# Nanobody changes at an acidic loop and its neighboring helices

The surface this nanobody covered on its target, a DUF4157 domain-containing protein, consisted of an acidic loop bearing a tryptophan, a short stretch of strand, and neighboring helices rich in charged side chains. All structures and binding effects here were computed, and none of these binders was made or assayed.

Target sequence: MVAAAKPDRFDALEAYVSELQEALGITIWKVTVIREASDVEAWADINPHEQAESAELRVSYDFWKQTPEHQREILAHEMLHIVTARLDQTVESLEEAFGKVAWAVYEPQYVNATERVVDHIAKVLAPNLPLPAFPKA

Starting nanobody: QVQLQESGGGLVQPGGSLRLSCAASGFTFSYYYMSWVRQAPGEGREWVSTINFDDDSTYYADSVKGRFTIARDNVKNTLYLLMDSLKSDDTAVYYCARHRGLSRRADYWGQGTQVTVSS

Folding the sequences together gives this model.
């Protein structure tokens, strides 16, 4: 008899991400949790692929040290970038038409506006989402 | 040209206090989350604290929670770290860093300021 593998914190993260996808109504998207993200000063990042309706989610070593409430807010923030992915893709498709100089002026403004919107919505929504509970490493 | 310049470090006794400053120029300061990160000799970088665009959300590593306060002044384009109840384990070079958002890696770093807590 082979002993069953114990769930690790990445298995728990995958399950929690599915739970958030249900709560946010984005279950058609395939979100893949990348199991290693070394040397990241941020807590998490997400890389959505709008046309494929897929995304890669990565968390840092520091993410696991955050409170459950903060982990929830971080992940809600990342999931909301899926919600805006089509809008973001539409804007990003203008880069070539703008050219390097105009894009360098515009893009930081767009990113700042988007991050403020997503940050605001995440803070409002997060208290109504389930709290995560991740195993210790 | 983006610049971040830390100041306010120095030698302090255990239990003492310091206030670090980070003067920012060459970019729109209020567009960025700001962080303090420290590095002790022979160690990797350790995240200390982060503040959002307008200082209404602050985050702290467990090792400094309750002792350190991060703040920003978007008029003076300056980030602060008020450090109280300093311990020898707080000895490090302290860097300020800017981030495009909550989950973005730092894209610019300062030169750092040395904090030494000695008994």
């Amino acid at each position: 008899m082979v002993a069953a593998a114990k769930p690790d914190r990445f298995d728990a993260l995958e399950a929690y991400v599915s739970e958030l996808q249900e709560a946010l109504g984005i279950t058609i998207w395939k979100v893949t949790v990348i199991r290693e993200a070394s040397d990241v000063e941020a807590w998490a990042d997400i890389n959505p692929h709008e046309q494929a309706e897929s995304a890669e989610l990565r968390v840092s070593y520091d993410f696991w040290k955050q409170t459950p409430e903060h982990q929830r807010e971080i992940l809600a923030h990342e999931m909301l970038h899926i919600v805006t992915a089509r809008l973001d893709q539409t804007v990003e498709s203008l880069e070539e038409a703008f050219g390097k100089v105009a894009w360098a002026v515009y893009e930081p403004q767009y990113v700042n506006a988007t991050e403020r919107v997503v940050d605001h919505i995440a803070k409002v929504l997060a208290p109504n989402l389930p709290l995560p509970a991740f195993p210790k490493a | 040209q983006v610049q971040l310049q830390e100041s306010g470090g120095g030698l302090v006794q255990p239990g003492g206090s310091l206030r670090l400053s980070c003067a920012a120029s060459g970019f729109t300061f209020s567009y960025y989350y700001m962080s303090w990160v420290r590095q002790a000799p022979g160690e990797g970088r350790e995240w200390v604290s982060t503040i959002n665009f307008d200082d209404d959300s602050t985050y702290y590593a467990d090792s400094v929670k309750g002792r350190f306060t991060i703040a920003r002044d978007n008029v003076k384009n300056t980030l602060y770290l008020l450090m109280d109840s300093l311990k020898s384990d707080d000895t490090a070079v302290y860097y300020c860093a800017r981030h495009r958002g909550l989950s973005r890696r730092a894209d610019y770093w300062g030169q750092g300021t040395q904090v030494t807590v000695s008994s």

Numbering runs sequentially along each chain, without an antibody scheme. Changes were always in the binder, mostly in its recognition loops, CDR1 to CDR3. Each design was built from, and compared with, the best design so far. Changes were carried forward only where stated.

## Design 1: Y to H at position 33, F to D at position 53

Binder Y33 in CDR1 hydrogen-bonded to target D119, and F53 in CDR2 lay against target E115 and R116. Replacing both was predicted to weaken binding. No reliable pose emerged, though trading an aromatic ring for a negative charge near target E115 may have been costly.

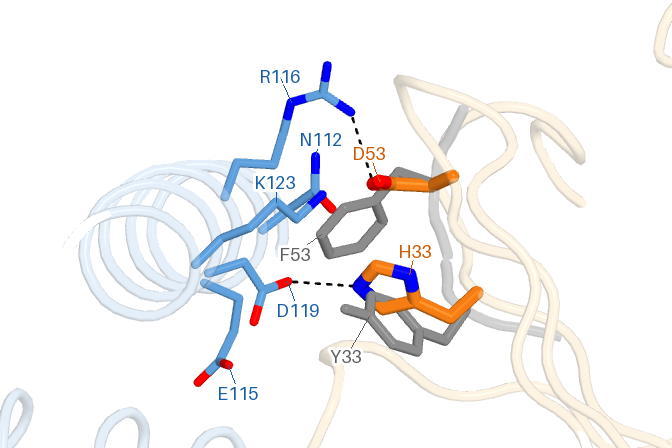
Changes at binder positions 33 and 53, with old side chains gray, new ones orange, and target residues including E115, R116 and D119 blue. Throughout, dashed lines are the polar contacts of just the one model drawn; the description keeps to bonds found in a majority of the models.

## Design 2: L to Y at position 102, R to S at position 104

In CDR3, binder L102 rested on target W43 and H77, while R104 formed a salt bridge with target E115. The pair was computed to be strongly favorable and was carried forward.

Binder Y102 kept leucine's contacts, reached target I74, and hydrogen-bonded to target H70, E73 and, through backbone, E115. Binder S104 made little contact, but neighboring S103 gained a backbone bond with target W43. A longer, polar-tipped residue probably suited the site around 102, and serine may have let the loop settle.

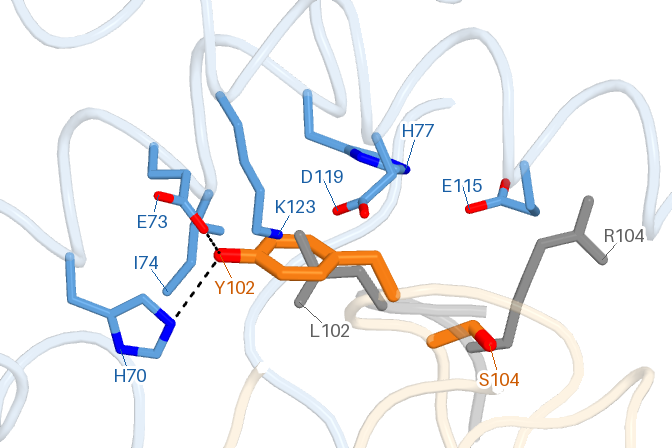
Changes at binder positions 102 and 104, with target H70, E73, H77 and E115.

## Design 3: Y to W at position 32, S to Q at position 57

Binder Y32 and S57 only grazed target P108 and K123, respectively. Predicted binding was essentially unchanged. Binder W32 found no steady partner, and Q57 leaned on target K123, perhaps offsetting hydrogen bonds lost by binder Y59 and Y102.

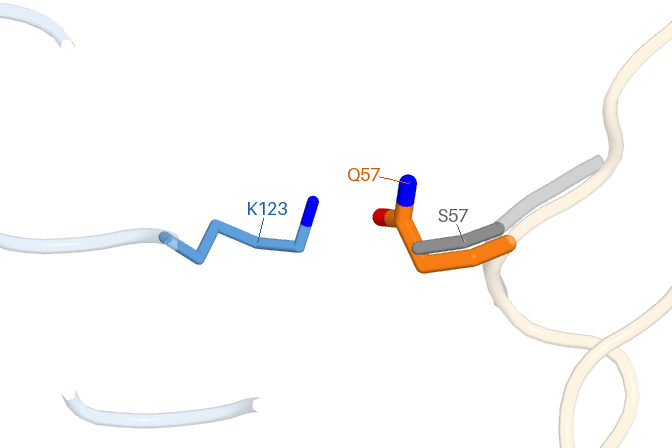
S to Q at binder position 57, with target K123.

## Design 4: Y to V at position 102, S to R at position 104

Binder Y102 nestled among target W43, E73, I74 and H77, while S104 skimmed the acidic loop. These changes were predicted to weaken binding greatly, and the complex could not be modelled confidently. Short, branched valine probably could not reach tyrosine's partners.

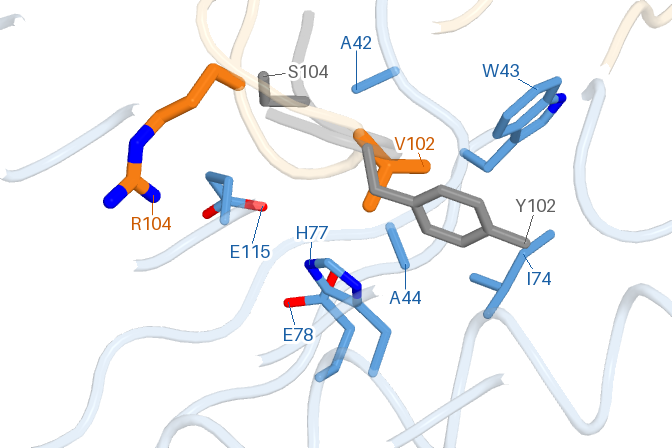
Changes at binder positions 102 and 104, with target W43, I74, H77 and E115.

## Design 5: Y to F at position 102, S to Q at position 104, R to P at position 105

Binder Y102 hydrogen-bonded to target H70 and E73, whereas S104 and R105 only brushed the acidic loop. The combination was computed to be unfavorable. Binder F102 preserved the packing but lost both bonds, Q104 remained peripheral, and P105 met target A42. The missing hydroxyl was a plausible cause, as was proline's constraint on the backbone.

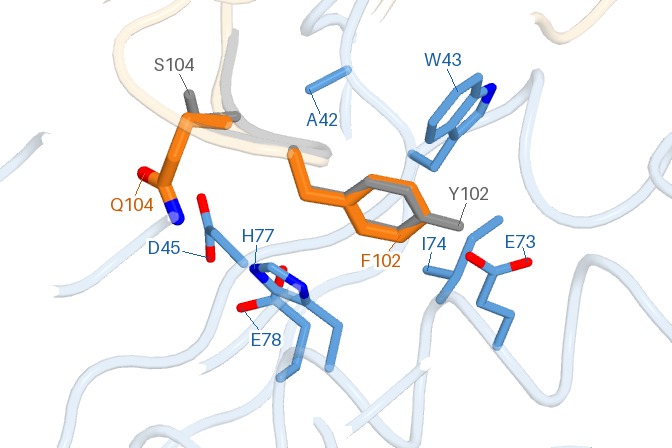
Changes at binder positions 102 and 104, with target W43, D45, E73 and H77.

## Design 6: Y to D at position 31, G to S at position 101, A to Y at position 106

Binder Y31 covered target P108, Q109 and N112 on a helix. Binder G101 and A106 lightly touched target E115 and E41, respectively. Together the changes were predicted to weaken binding sharply. With no trustworthy pose, lost aromatic packing at 31 was only one possible explanation.

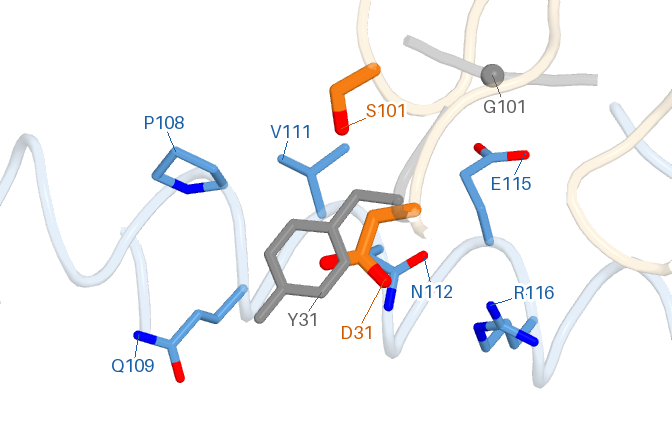
Changes at binder positions 31 and 101, laid onto the earlier pose, with target P108, Q109, N112 and E115.

## Design 7: Y to K at position 102, R to S at position 105

Binder Y102 hydrogen-bonded to target H70 and E73, and R105 sat loosely by the acidic loop. This pair was predicted to strengthen binding, giving a new best design so far.

Binder K102 retained the bond to target H70 and formed a salt bridge with target E73, while S105 rested on target D39. Lysine's long hydrocarbon stem likely stood in for the ring while delivering a complementary charge, though neither change was tested alone.

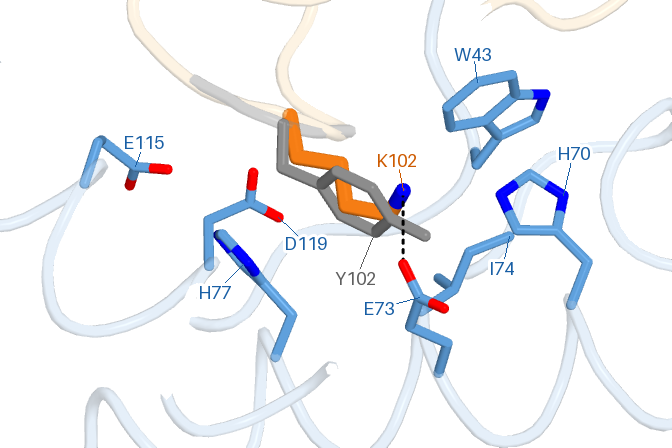
Y to K at binder position 102, with target W43, H70, E73 and H77.

## Design 8: K to Y at position 102, A to Y at position 106

Binder K102 paired with target E73, and A106 held target E41 through packing and a backbone bond. The result was computed to be very unfavorable. Binder Y102 offered a hydrogen bond in place of the salt bridge, Y106 shifted to target A42, and binder R45 and H99 lost packing against the acidic loop. Either site could have been responsible.

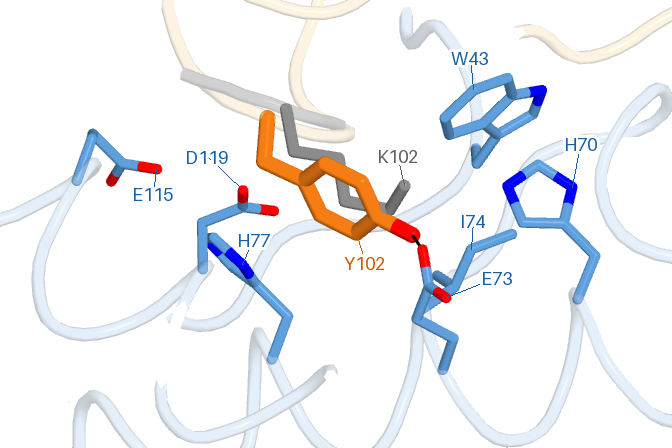
K to Y at binder position 102, with target W43, H70, E73 and H77.

## Design 9: Y to I at position 32, S to I at position 103, S to K at position 105

Binder Y32 grazed target P108, S103 fitted against target W43 and A44 while hydrogen-bonding to target E78, and S105 touched target D39. Binding was predicted to weaken severely, with no dependable pose. Isoleucine lacks serine's hydroxyl, so losing the bond to target E78 may have contributed.

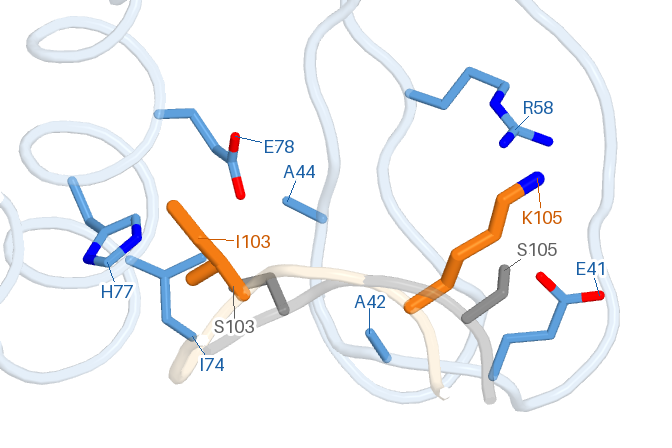
Changes at binder positions 103 and 105, with target E41, A44 and E78.

## Design 10: S to R at position 105, A to Y at position 106

Binder S105 and A106 contacted target D39 and E41, respectively. Changing both was computed to be highly unfavorable. Binder R105 moved against target V40, while Y106 made a backbone bond with that valine and lay on target A42. Lost contacts with target E41, from both 106 and binder H99, may have outweighed these gains.

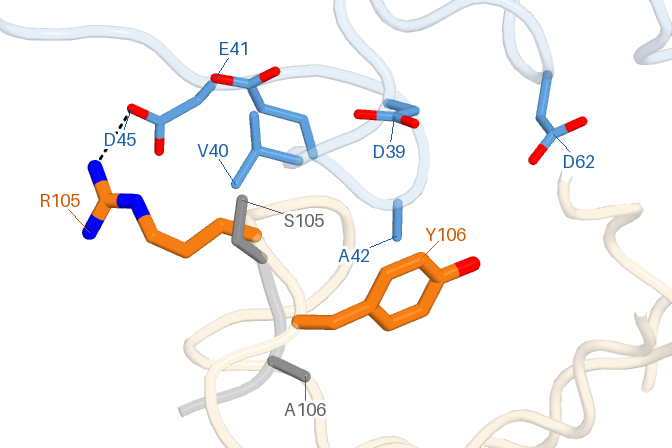
Changes at binder positions 105 and 106, with target D39, V40, E41 and A42.

## Design 11: T to M at position 50, S to Y at position 103

Binder T50 in CDR2 and S103 both touched target W43, with the serine also bonded to target E78. The larger residues were predicted to weaken binding considerably. Binder M50 had no steady contact, and Y103 reached target I74 and H77 but gave up E78. Binder S30 and Y33 also lost hydrogen bonds, suggesting that the added bulk displaced the nanobody.

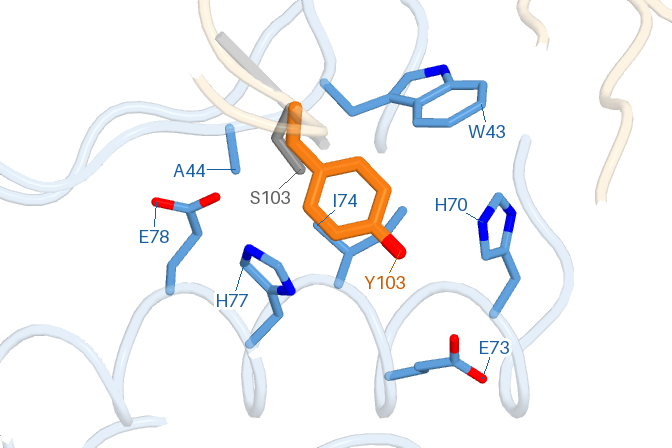
S to Y at binder position 103, with target W43, I74, H77 and E78.

## Design 12: Y to F at position 31, S to D at position 103

Binder Y31 lay across target P108, Q109 and N112, and S103 bonded to target E78. This design was computed to be strongly unfavorable. Binder F31 kept the packing, whereas D103, despite a hydrogen bond to target H81, sat close to target E78 and E115. Repulsion between like charges was the likeliest cause.

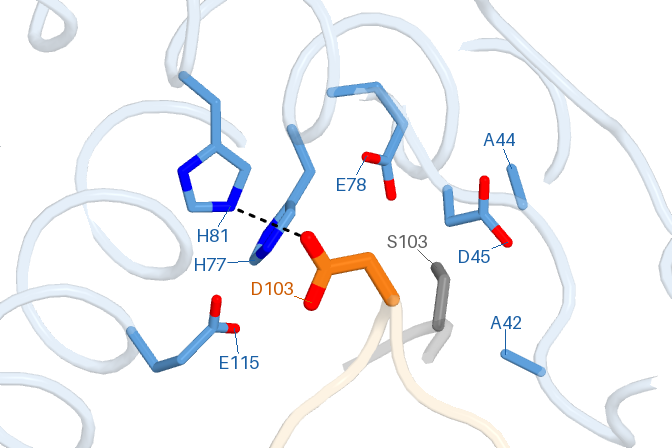
S to D at binder position 103, with target E78, H81 and E115.

## Design 13: N to F at position 52, S to I at position 105

Binder N52 in CDR2 made glancing contact with target D119 and K123, and S105 touched target D39. The replacements were predicted to weaken binding greatly. The pose was uncertain, but hydrophobic side chains may have suited these charged surroundings poorly.

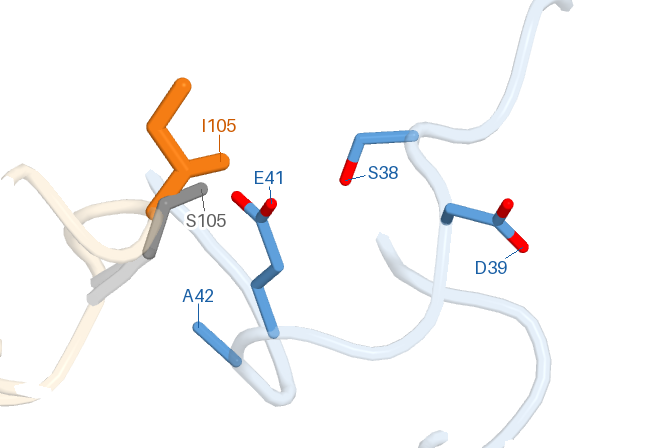
S to I at binder position 105, with target D39, E41 and A42.

## Design 14: D to G at position 55, S to R at position 105, A to Y at position 106

Binder D55 in CDR2 had no steady target contact, while S105 and A106 touched target D39 and E41. The trio was predicted to strengthen binding greatly, and all three changes were kept.

Binder R105 formed a salt bridge with target E41 and leaned on target D45. Binder Y106 spread over target V40, E41 and A42, with a backbone bond to the valine. Only position 55 distinguished this from design 10, so glycine mattered in this combination, yet it had no steady contact to explain why. It may have relaxed CDR2 or helped by removing negative charge.

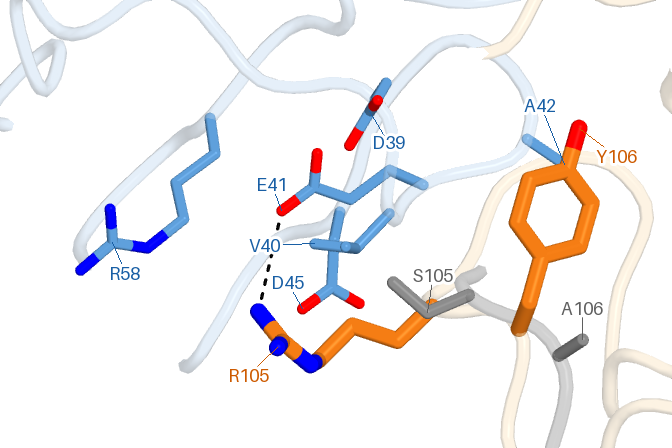
Changes at binder positions 105 and 106, with target V40, E41, A42 and D45.

## Design 15: F to E at position 53, Y to W at position 106

Binder F53 rested on target E115 and R116, and Y106 covered the acidic loop. These changes were computed to be very unfavorable, and no reliable pose resulted. As in design 1, an acid at 53 may have been repelled by target E115, though tryptophan's bulk could also have interfered.

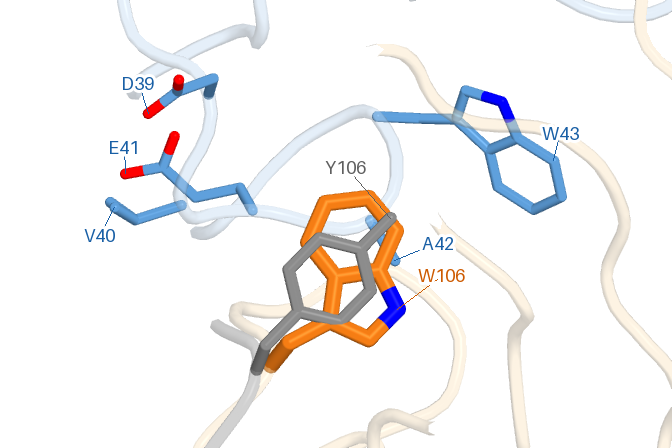
Y to W at binder position 106, laid onto the earlier pose, with target V40, E41 and A42.

## Design 16: Y to T at position 31, S to E at position 57, S to M at position 104

Binder Y31 covered target P108, Q109 and N112, S57 hydrogen-bonded to target K123, and S104 made backbone bonds with target A42 and A44. Binding was predicted to weaken steeply. No confident placement was available to assign blame, but losing the ring or crowding position 104 could have hurt.

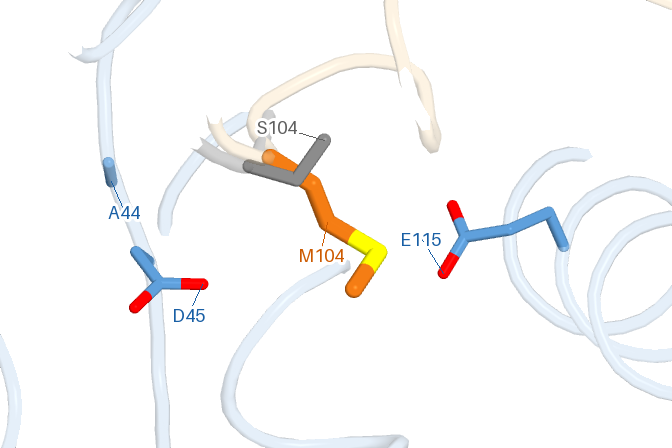
S to M at binder position 104, with target A44, D45 and E115.

## Design 17: D to G at position 54, K to F at position 102, Y to G at position 106

Binder D54 and K102 formed salt bridges with target R116 and E73, while Y106 lay along the acidic loop. Replacing them was computed to be heavily unfavorable. Both bridges vanished, binder F102 provided only packing, and G106 scarcely reached target E41. Several losses probably added up.

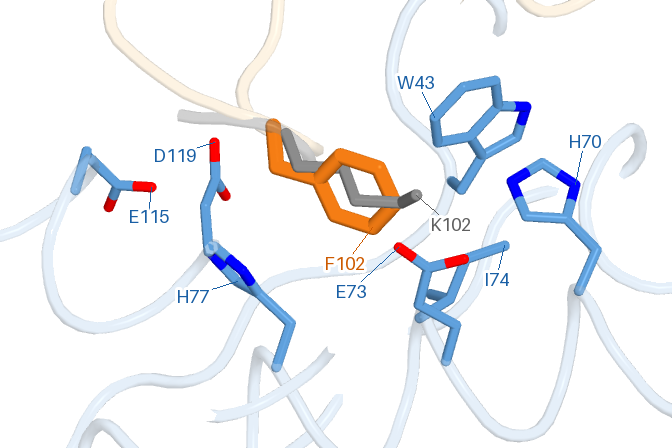
K to F at binder position 102, with target W43, E73, I74 and H77.

## Design 18: K to H at position 102, Y to M at position 106

Binder K102 bonded to target H70 and E73, and Y106 spanned target V40 to A42. The pair was predicted to weaken binding by a wide margin. Binder H102 kept the bond to target H70 but no salt bridge, M106 touched only target E41, and S104 lost its backbone bonds. Mostly neutral histidine and a looser grip on the loop probably both contributed.

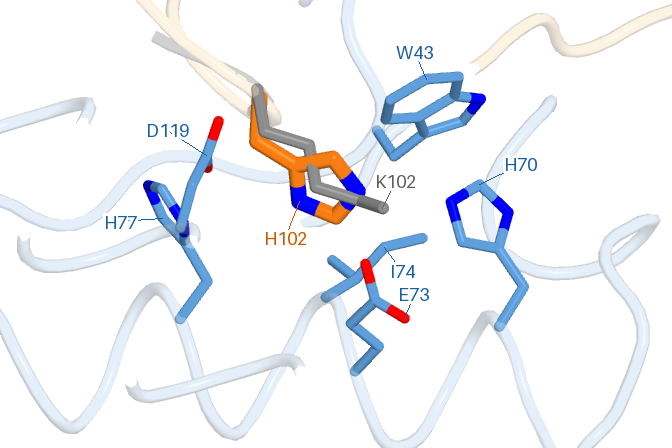
K to H at binder position 102, with target W43, H70, E73 and H77.

## What this target wants from a binder

Design 14 was the best overall, with far stronger predicted binding than the start. It carried D to G at position 55, L to K at position 102, R to S at position 104 and A to Y at position 106.

Final nanobody: QVQLQESGGGLVQPGGSLRLSCAASGFTFSYYYMSWVRQAPGEGREWVSTINFDGDSTYYADSVKGRFTIARDNVKNTLYLLMDSLKSDDTAVYYCARHRGKSSRYDYWGQGTQVTVSS

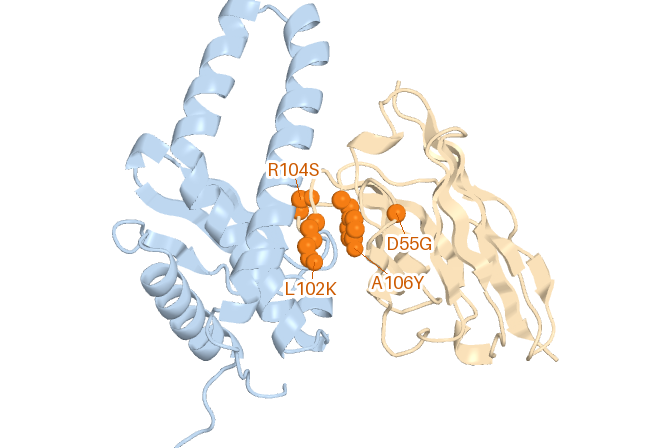
The final complex, with the target pale blue, the binder pale orange and side chains differing from the start as orange spheres.

In CDR3, the predictions favor a long side chain at 102 that lies against target W43 and H77 and donates hydrogen bonds, preferably with a positive tip for target E73. They favor serine at 103 to bond with target E78, and a small residue at 104, where the two backbones pair. Binder R105 and Y106 suit the acidic loop, but were favorable together only alongside G55.

Along the helices, the predictions favor keeping aromatic rings at binder positions 31, 33 and 53, and the salt bridge from binder D54 to target R116, although this evidence came from combined changes. Binder W47 and Y59 against target W43, and binder R100 paired with target E107, also supported the modelled interface but were never varied.

The likely liabilities are acids at 53 or 103, bulk at 103 or 104, and a short or wholly nonpolar side chain at 102.